# Swapping nanobody residues against a Collinsella HPr domain protein

The surface covered by this nanobody was mostly helical: the target's C-terminal helix and part of a neighbouring one, where charged and polar side chains mix with small hydrophobic ones. The target was an HPr domain-containing protein from Collinsella, and the sequence used may be a single domain of it.

Target: MLAACRAMGRGRAVELRRCRVVITFSHTITTPQGLHARPVVVICRAVLDHLSSVSVQLGERGASGSDMVGLMGLDGRGGDTLTFTIDGPDEHEVATEIRAICTQML

Starting nanobody: QVQLVQSGGGLVQAGGSLRLSCAASVRLFSNYVVGWYRQAPGKQRELVADISSNGDTHYADSGKGRFTISRDNAKNTVYLQMNRLKPEDTAVYYCHALRVGSSTDKAWGQGTQVTVSS

Predicted starting complex, target first:
Amino acid sequence: MLAACRAMGRGRAVELRRCRVVITFSHTITTPQGLHARPVVVICRAVLDHLSSVSVQLGERGASGSDMVGLMGLDGRGGDTLTFTIDGPDEHEVATEIRAICTQML
Amino acid sequence: QVQLVQSGGGLVQAGGSLRLSCAASVRLFSNYVVGWYRQAPGKQRELVADISSNGDTHYADSGKGRFTISRDNAKNTVYLQMNRLKPEDTAVYYCHALRVGSSTDKAWGQGTQVTVSS
């Protein structure tokens, strides 16, 4: 989904440019260990190394991707589906890294 | 710490093809996630495609069906095959590599210009 916004140069508005729409994707956990401490640490580090914000949803429960305790508290298990929402200037890089973490560790 | 060298850009007529290359000089580049990004003048950098260490690929809508990302682990090289090029594909293309779990094993390539004339 694209939203229009003003691309701001210093001082004055010059033209409308499309704003980045937030990135959303889902991953179904395939590992018997689920969303345990190791993948949580790797996710949290990836988020903290970037400028974009990340939220993680499991059903009705949610946590910030930078909140290790919150991520552990989601209690993700094999068969559960995590939904990531990523918003920021480097959201594409963050999304690629999180997809890779999911593929390699979840 | 990883260093990336890009090649394969240039000027091409609309409808033509180019293959971009991104080569690394690290051991086990196969353990890296590699993405191709592009940036047109006055626009933000956007993802084109990425390939994971296990070979899974992801494509942005702009090039889906026309672009193919692949890797040759023996040569430590990732490729972006771009077919049926359009003027709107004109941009500087960058490869980006990262190793999952490392804060420091990531880098951008130097960029290569792709220009598609009508």
């Amino acid at each position: 989904m694209l939203a229009a916004c003003r691309a701001m140069g210093r001082g004055r508005a010059v033209e409308l440019r499309r704003c980045r729409v937030v990135i959303t994707f889902s991953h179904t956990i395939t590992t018997p260990q689920g969303l345990h401490a190791r993948p949580v640490v790797v996710i949290c580090r990836a988020v903290l190394d970037h400028l974009s914000s990340v939220s993680v949803q499991l059903g009705e429960r949610g946590a910030s991707g930078s909140d290790m305790v919150g991520l552990m508290g989601l209690d993700g298990r094999g068969g559960d589906t995590l939904t990531f929402t990523i918003d920021g200037p480097d959201e594409h890089e963050v999304a690629t890294e999180i997809r890779a973490i999911c593929t390699q560790m979840l | 710490q990883v260093q990336l060298v890009q090649s394969g850009g240039g000027l091409v007529q609309a409808g033509g093809s180019l293959r971009l290359s991104c080569a690394a000089s690290v051991r086990l580049f196969s353990n890296y996630v590699v993405g191709w990004y592009r940036q047109a003048p006055g626009k933000q950098r956007e993802l084109v495609a990425d390939i994971s260490s296990n070979g899974d690929t992801h494509y942005a809508d702009s090039g889906k069906g026309r672009f193919t990302i692949s890797r040759d682990n023996a040569k430590n090289t990732v490729y972006l095959q771009m077919n049926r090029l359009k003027p709107e594909d004109t941009a500087v293309y960058y490869c980006h590599a990262l190793r999952v779990g490392s804060s420091t094993d990531k880098a951008w390539g130097q960029g290569t210009q792709v220009t598609v004339s009508s």

All structures and binding changes here were computed from predicted interfaces, and none was measured. Residues were numbered sequentially along each chain, without an antibody numbering scheme.

In the starting model, the nanobody's CDR2 met target Thr96, Arg99 and Gln104, while CDR3 reached target Asp49, Glu97, Ala100, Ile101 and Gln104. CDR1 touched target Ala100, and the framework covered target His92 and Glu93. Each round altered the parent, meaning the best design up to that point. Swapped residues always belong to the nanobody.

## Round 1: p.Thr104Ile

Thr104, in CDR3, had no lasting contact with the target. Replacing it with isoleucine was predicted to improve binding, and the variant became the parent. Ile104 made no lasting contact either, so the contacts did not explain the gain.

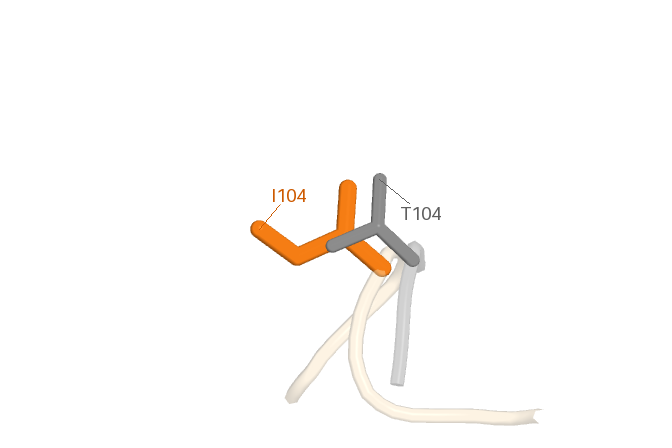
The p.Thr104Ile swap, with the old side chain gray and the new one orange; target residues, blue in these close-ups, are too distant to appear here. Dashes in these pictures mark polar contacts in a single prediction; the text follows the consensus of the predictions, so the two can differ.

## Round 2: p.Asp50Glu, p.Leu98Gln, p.Gly101Asp

Asp50 hydrogen-bonded to target Thr96 and formed a salt bridge with target Arg99. Leu98 lay against target Glu97, and Gly101 grazed target Val42. With all three swapped, predicted binding was much weaker. The model could not place the variant reliably. A longer acid at 50 or new polar groups in CDR3 may have spoiled the fit, but their effects were inseparable.

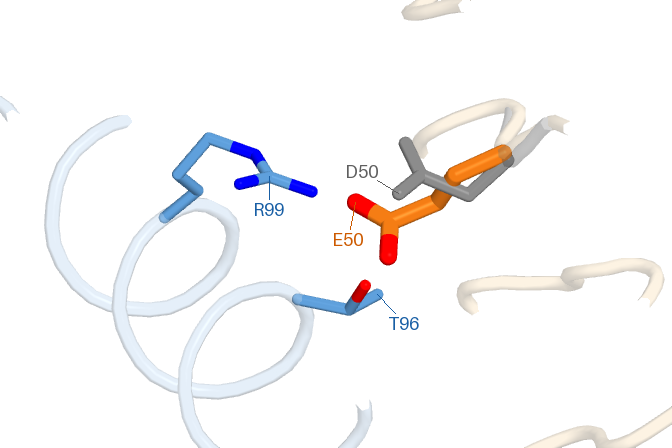
The p.Asp50Glu swap by target Thr96 and Arg99, with the variant overlaid on the parent's pose.

## Round 3: p.His58Tyr

His58, in CDR2, rested against target Arg99. The tyrosine variant was expected to be a weaker binder. Tyr58 still touched that arginine, so no lost contact accounted for the drop. Perhaps the smaller imidazole, with its ring nitrogens, suited this polar spot better.

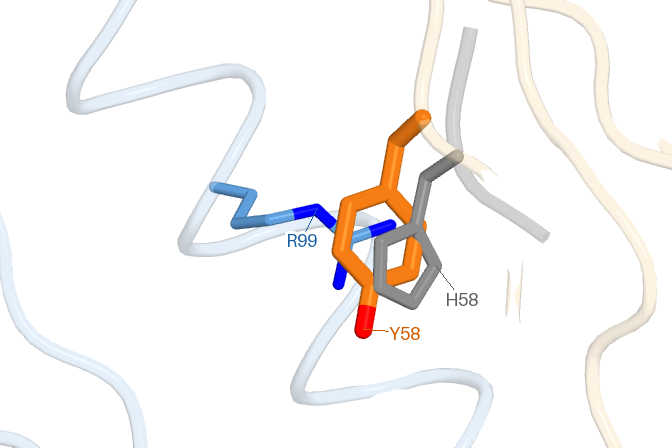
The p.His58Tyr swap beside target Arg99.

## Round 4: p.Asp50Ser, p.Gly101Leu, p.Ser103Lys

In the parent, Asp50 engaged target Thr96 and Arg99, Gly101 skimmed target Val42, and Ser103 hydrogen-bonded to target Arg45 and Asp49. The combination was predicted to be strongly deleterious, and no dependable binding arrangement emerged. Losing the acid, crowding the glycine site or bringing lysine near target Arg45 could each have contributed.

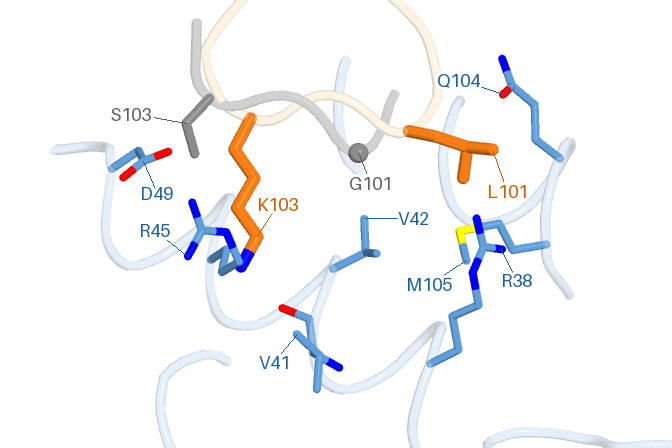
The p.Ser103Lys and p.Gly101Leu swaps near target Val42, Arg45 and Asp49, overlaid on the parent's pose.

## Round 5: p.Ser52Tyr, p.Val100Ile

Ser52 had no steady partner, whereas Val100 sat against target Ala100, Ile101 and Gln104. Together, the swaps were predicted to impair binding. Tyr52 reached target Arg99, Ala100 and Thr103, and Ile100 kept the valine's partners. However, the salt bridges from nanobody Asp50 to target Arg99 and from nanobody Lys106 to target Glu97 disappeared, which may have outweighed the added packing.

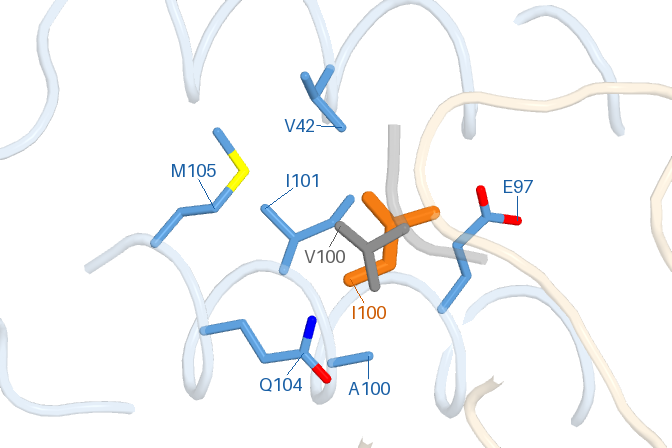
The p.Val100Ile swap among target Ala100, Ile101 and Gln104.

## Round 6: p.Val33Leu, p.Ser53Leu, p.Leu98Pro

Val33 touched target Ala100, Ser53 hydrogen-bonded to target Gln104, and Leu98 leaned on target Glu97. This variant was expected to be a far weaker binder, and its position on the target was uncertain. Leucine at 53 cannot make a side-chain hydrogen bond, and proline may have distorted the base of CDR3, though no swap was tested separately.

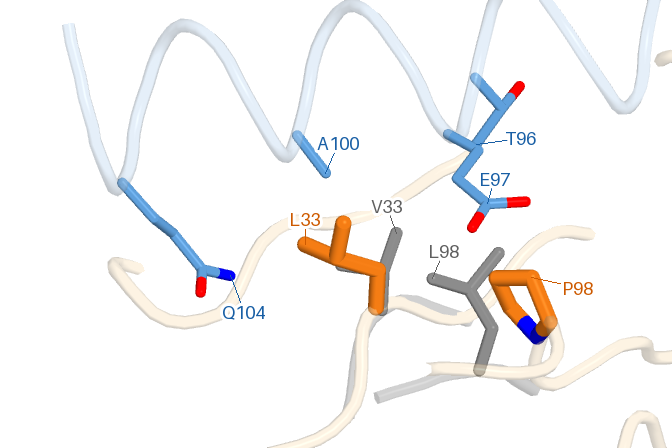
The p.Val33Leu and p.Leu98Pro swaps near target Glu97 and Ala100, overlaid on the parent's pose.

## Round 7: p.Leu98Ile, p.Ser103Arg

Leu98 contacted target Glu97, and Ser103 hydrogen-bonded to target Arg45 and Asp49. Predicted binding became much weaker. Ile98 touched target Glu97 and Ala100, but Arg103 found no stable partner. The nanobody shifted, losing framework contacts with target His92 and Glu93 and the hydrogen bond from its Asp50 to target Thr96. Either the altered branching at 98 or the long cation at 103 might have displaced it.

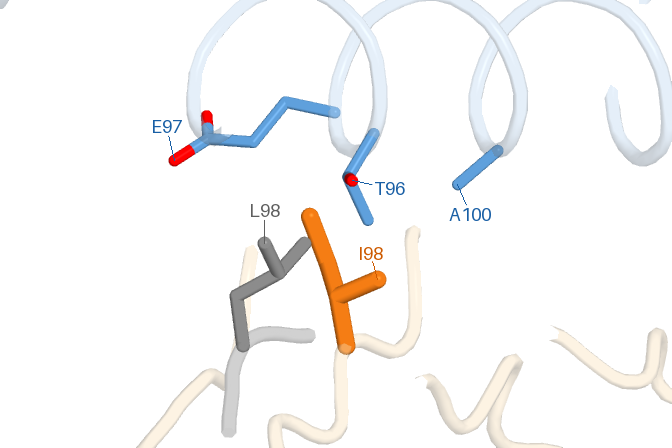
The p.Leu98Ile swap beside target Thr96, Glu97 and Ala100.

## Round 8: p.Leu98Val, p.Gly101Asp

Leu98 lay along target Glu97, while Gly101 only brushed target Val42. The pair was predicted to impair binding severely, and the model settled on no trustworthy complex. Valine may have been too short, or the loop may have needed glycine's flexibility. Every change at either position had come with other swaps, so the cause stayed open.

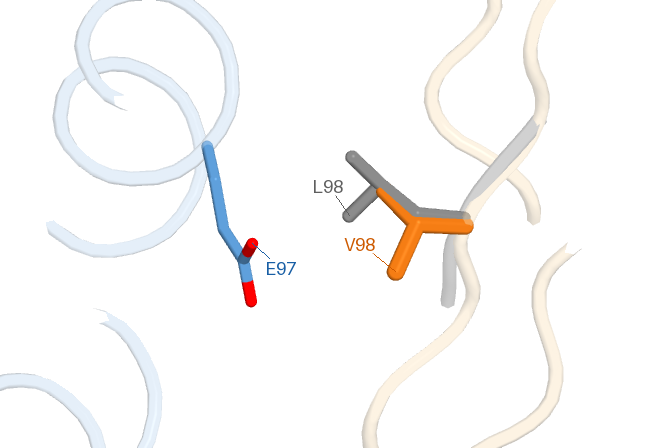
The p.Leu98Val swap by target Glu97, overlaid on the parent's pose.

## Round 9: p.Val33Pro

Val33, in CDR1, made a hydrophobic contact with target Ala100. Proline alone was predicted to be highly deleterious, leaving no credible docked structure. It removes a backbone NH and restricts the chain, so it may have disturbed the strand leading out of CDR1.

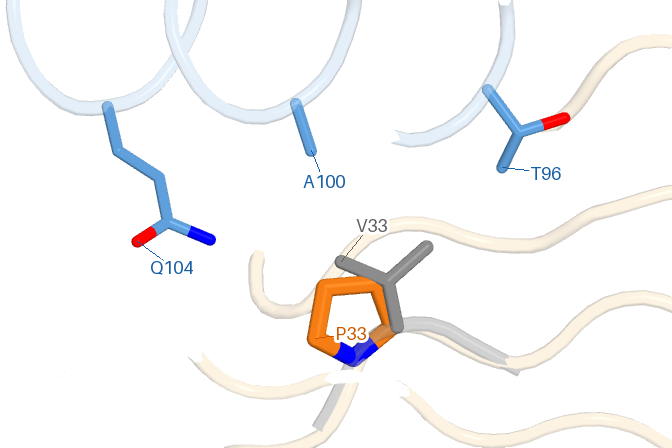
The p.Val33Pro swap near target Thr96, Ala100 and Gln104, overlaid on the parent's pose.

## Round 10: p.Ser53Asn

Ser53 hydrogen-bonded to target Gln104. With asparagine there, predicted binding was weaker. The bond survived, but the nanobody moved: its Val33, Asn54 and Ser103 gained contacts with target Thr96, Thr103 and Asp49, respectively. Meanwhile its Lys106 lost the salt bridge to target Glu97, and its Trp108 left target Glu93. Those losses probably cost more than the new contacts returned.

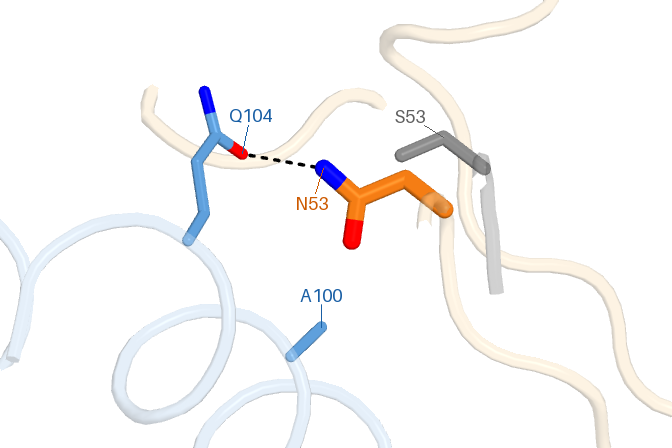
The p.Ser53Asn swap beside target Ala100 and Gln104.

## Round 11: p.Val34Met, p.Val100Ile, p.Lys106Glu

Val34 had no regular target contact, Val100 nestled against target Ala100, Ile101 and Gln104, and Lys106 paired with target Glu97. The variant was expected to be a weaker binder. It docked differently, with Ile100 on target Cys44, Arg45 and Met68, Glu106 paired with target Arg38, and Met34 making no steady contact. Repulsion between the new glutamate and target Glu97 plausibly disfavored the earlier arrangement.

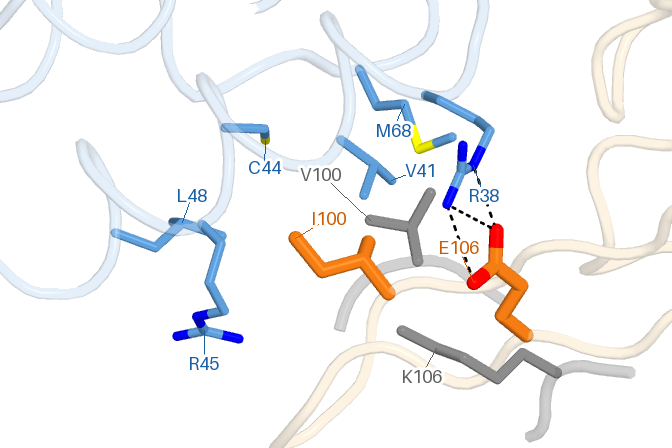
The p.Val100Ile and p.Lys106Glu swaps near target Arg38, Cys44, Arg45 and Met68, with the parent overlaid on the new pose.

## Round 12: p.Val100Ile, p.Asp105Glu, p.Lys106Arg

Val100 touched target Ala100, Ile101 and Gln104, Asp105 had no steady partner, and Lys106 formed a salt bridge with target Glu97. Predicted binding was much stronger, and all three swaps passed into the new parent.

Arg106 bridged both target Asp49 and Glu97. Ile100 lay against target Ala100 and Ile101 and made a backbone hydrogen bond with target Gln104, while Glu105 stayed unengaged. Nanobody Leu98 gained target Thr96, and nanobody Ile104 reached target Val42 and Ala46. However, nanobody Val33 left target Ala100, and nanobody Asp50 left target Thr96. Arginine's broad guanidinium, able to span neighbouring acids, offered a likely explanation, although no swap was isolated.

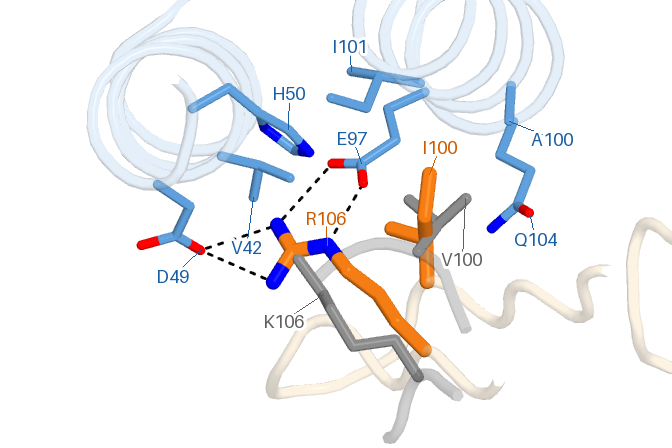
The p.Val100Ile and p.Lys106Arg swaps among target Asp49, Glu97, Ala100, Ile101 and Gln104.

## Round 13: p.Asp50Trp

Asp50 still held its salt bridge with target Arg99. Tryptophan was predicted to impair binding sharply. Trp50 touched the arginine without any charge pairing, and nanobody His58 lost its own contact there. This suggested that a compact acid suited the site, consistent with the poor predictions for the variants carrying serine or the longer glutamate.

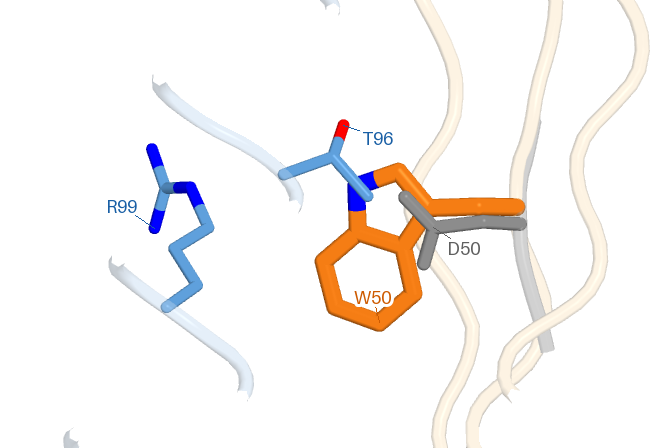
The p.Asp50Trp swap beside target Thr96 and Arg99.

## Round 14: p.Arg106Ser

Arg106 lay against target Asp49 and Glu97 and was salt-bridged to both. The serine variant was expected to be a much weaker binder, and it could not be docked with confidence. Serine has neither the reach nor the charge to link those acids, so this single swap pointed to Arg106 as an anchor.

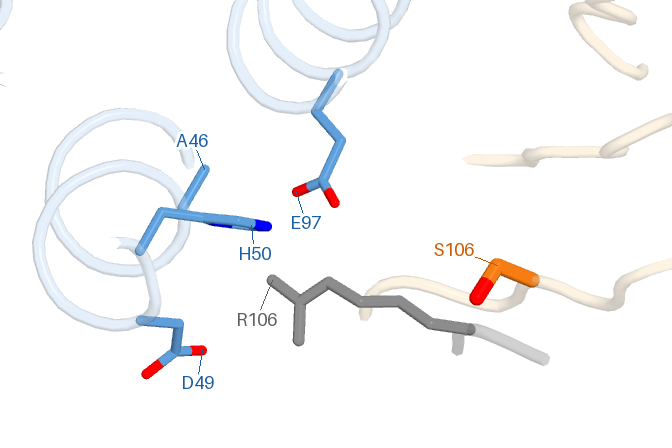
The p.Arg106Ser swap near target Asp49 and Glu97, overlaid on the parent's pose.

## Round 15: p.His58Tyr, p.Ile100Ser

His58 contacted target Arg99. Ile100 covered target Ala100 and Ile101, with a backbone hydrogen bond to target Gln104. The two swaps were predicted to be strongly deleterious, and no reliable complex resulted. Tyr58 had already been unfavorable alone in an earlier parent, and Ser100 probably added to the loss by removing hydrophobic packing.

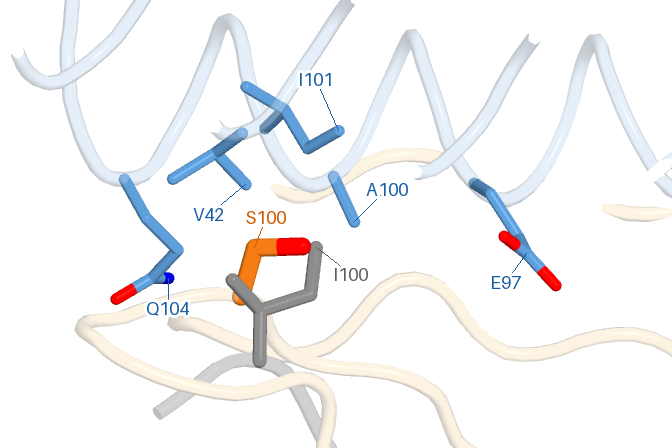
The p.Ile100Ser swap near target Ala100, Ile101 and Gln104, overlaid on the parent's pose.

## Round 16: p.Ser52Tyr, p.Ser53Arg

Neither Ser52 nor Ser53 had a lasting target contact in this parent. The pair was predicted to be beneficial and was kept. Tyr52 settled against target Arg99 and Ala100, and Arg53 against target Gln104. Nanobody Tyr37 gained a hydrogen bond to the backbone of target His92, and nanobody Asp50 regained its bond to target Thr96. Nanobody Ile100 lost target Ala100, and nanobody Ile104 lost target Val42.

The larger side chains probably helped by covering more of the helix. Tyr52 had also appeared in the unfavorable round 5, so its value may have depended on Arg53 or the altered CDR3.

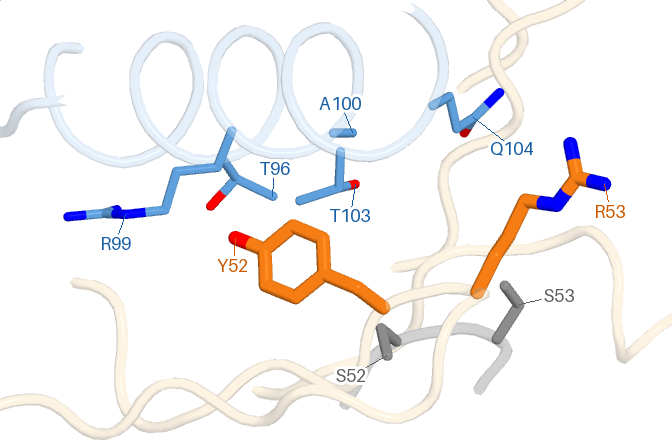
The p.Ser52Tyr and p.Ser53Arg swaps along target Arg99, Ala100 and Gln104.

## The final design

The round 16 variant was the best overall, carrying p.Ser52Tyr, p.Ser53Arg, p.Val100Ile, p.Thr104Ile, p.Asp105Glu and p.Lys106Arg. It was expected to be a much stronger binder than the starting nanobody, and its interface was modelled with confidence.

Final nanobody: QVQLVQSGGGLVQAGGSLRLSCAASVRLFSNYVVGWYRQAPGKQRELVADIYRNGDTHYADSGKGRFTISRDNAKNTVYLQMNRLKPEDTAVYYCHALRIGSSIERAWGQGTQVTVSS

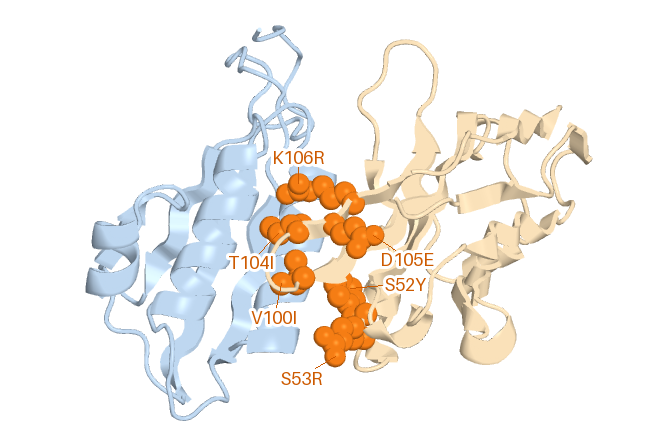
The final complex, with the target pale blue, the nanobody pale orange and side chains that differ from the start as orange spheres.

## What this target wanted from a binder

The predictions favored a long cation at nanobody position 106, with arginine spanning target Asp49 and Glu97. They also favored aspartate at 50 and histidine at 58, which in the final model hydrogen-bonded to target Thr96 and Arg99, respectively.

Around these polar sites, the best design used aliphatic side chains: nanobody Leu98 on target Thr96 and Glu97, Ile100 on target Ile101 and Gln104, and Ile104 on target Arg45 and Ala46. Nanobody Tyr52 and Arg53, supported only as a pair, covered target Arg99, Ala100 and Gln104. The unchanged framework held target Pro89, His92 and Glu93, including a salt bridge from nanobody Arg45 to target Glu93.

Single swaps argued against proline at nanobody position 33, tryptophan at 50, asparagine at 53, tyrosine at 58 and serine at 106. Combined swaps gave less certain warnings against replacing nanobody Leu98 or Gly101, or placing serine at 100, a long cation at 103 or an acid at 106. Added contacts did not ensure stronger predicted binding, particularly when the charge pairing with target Glu97 was lost.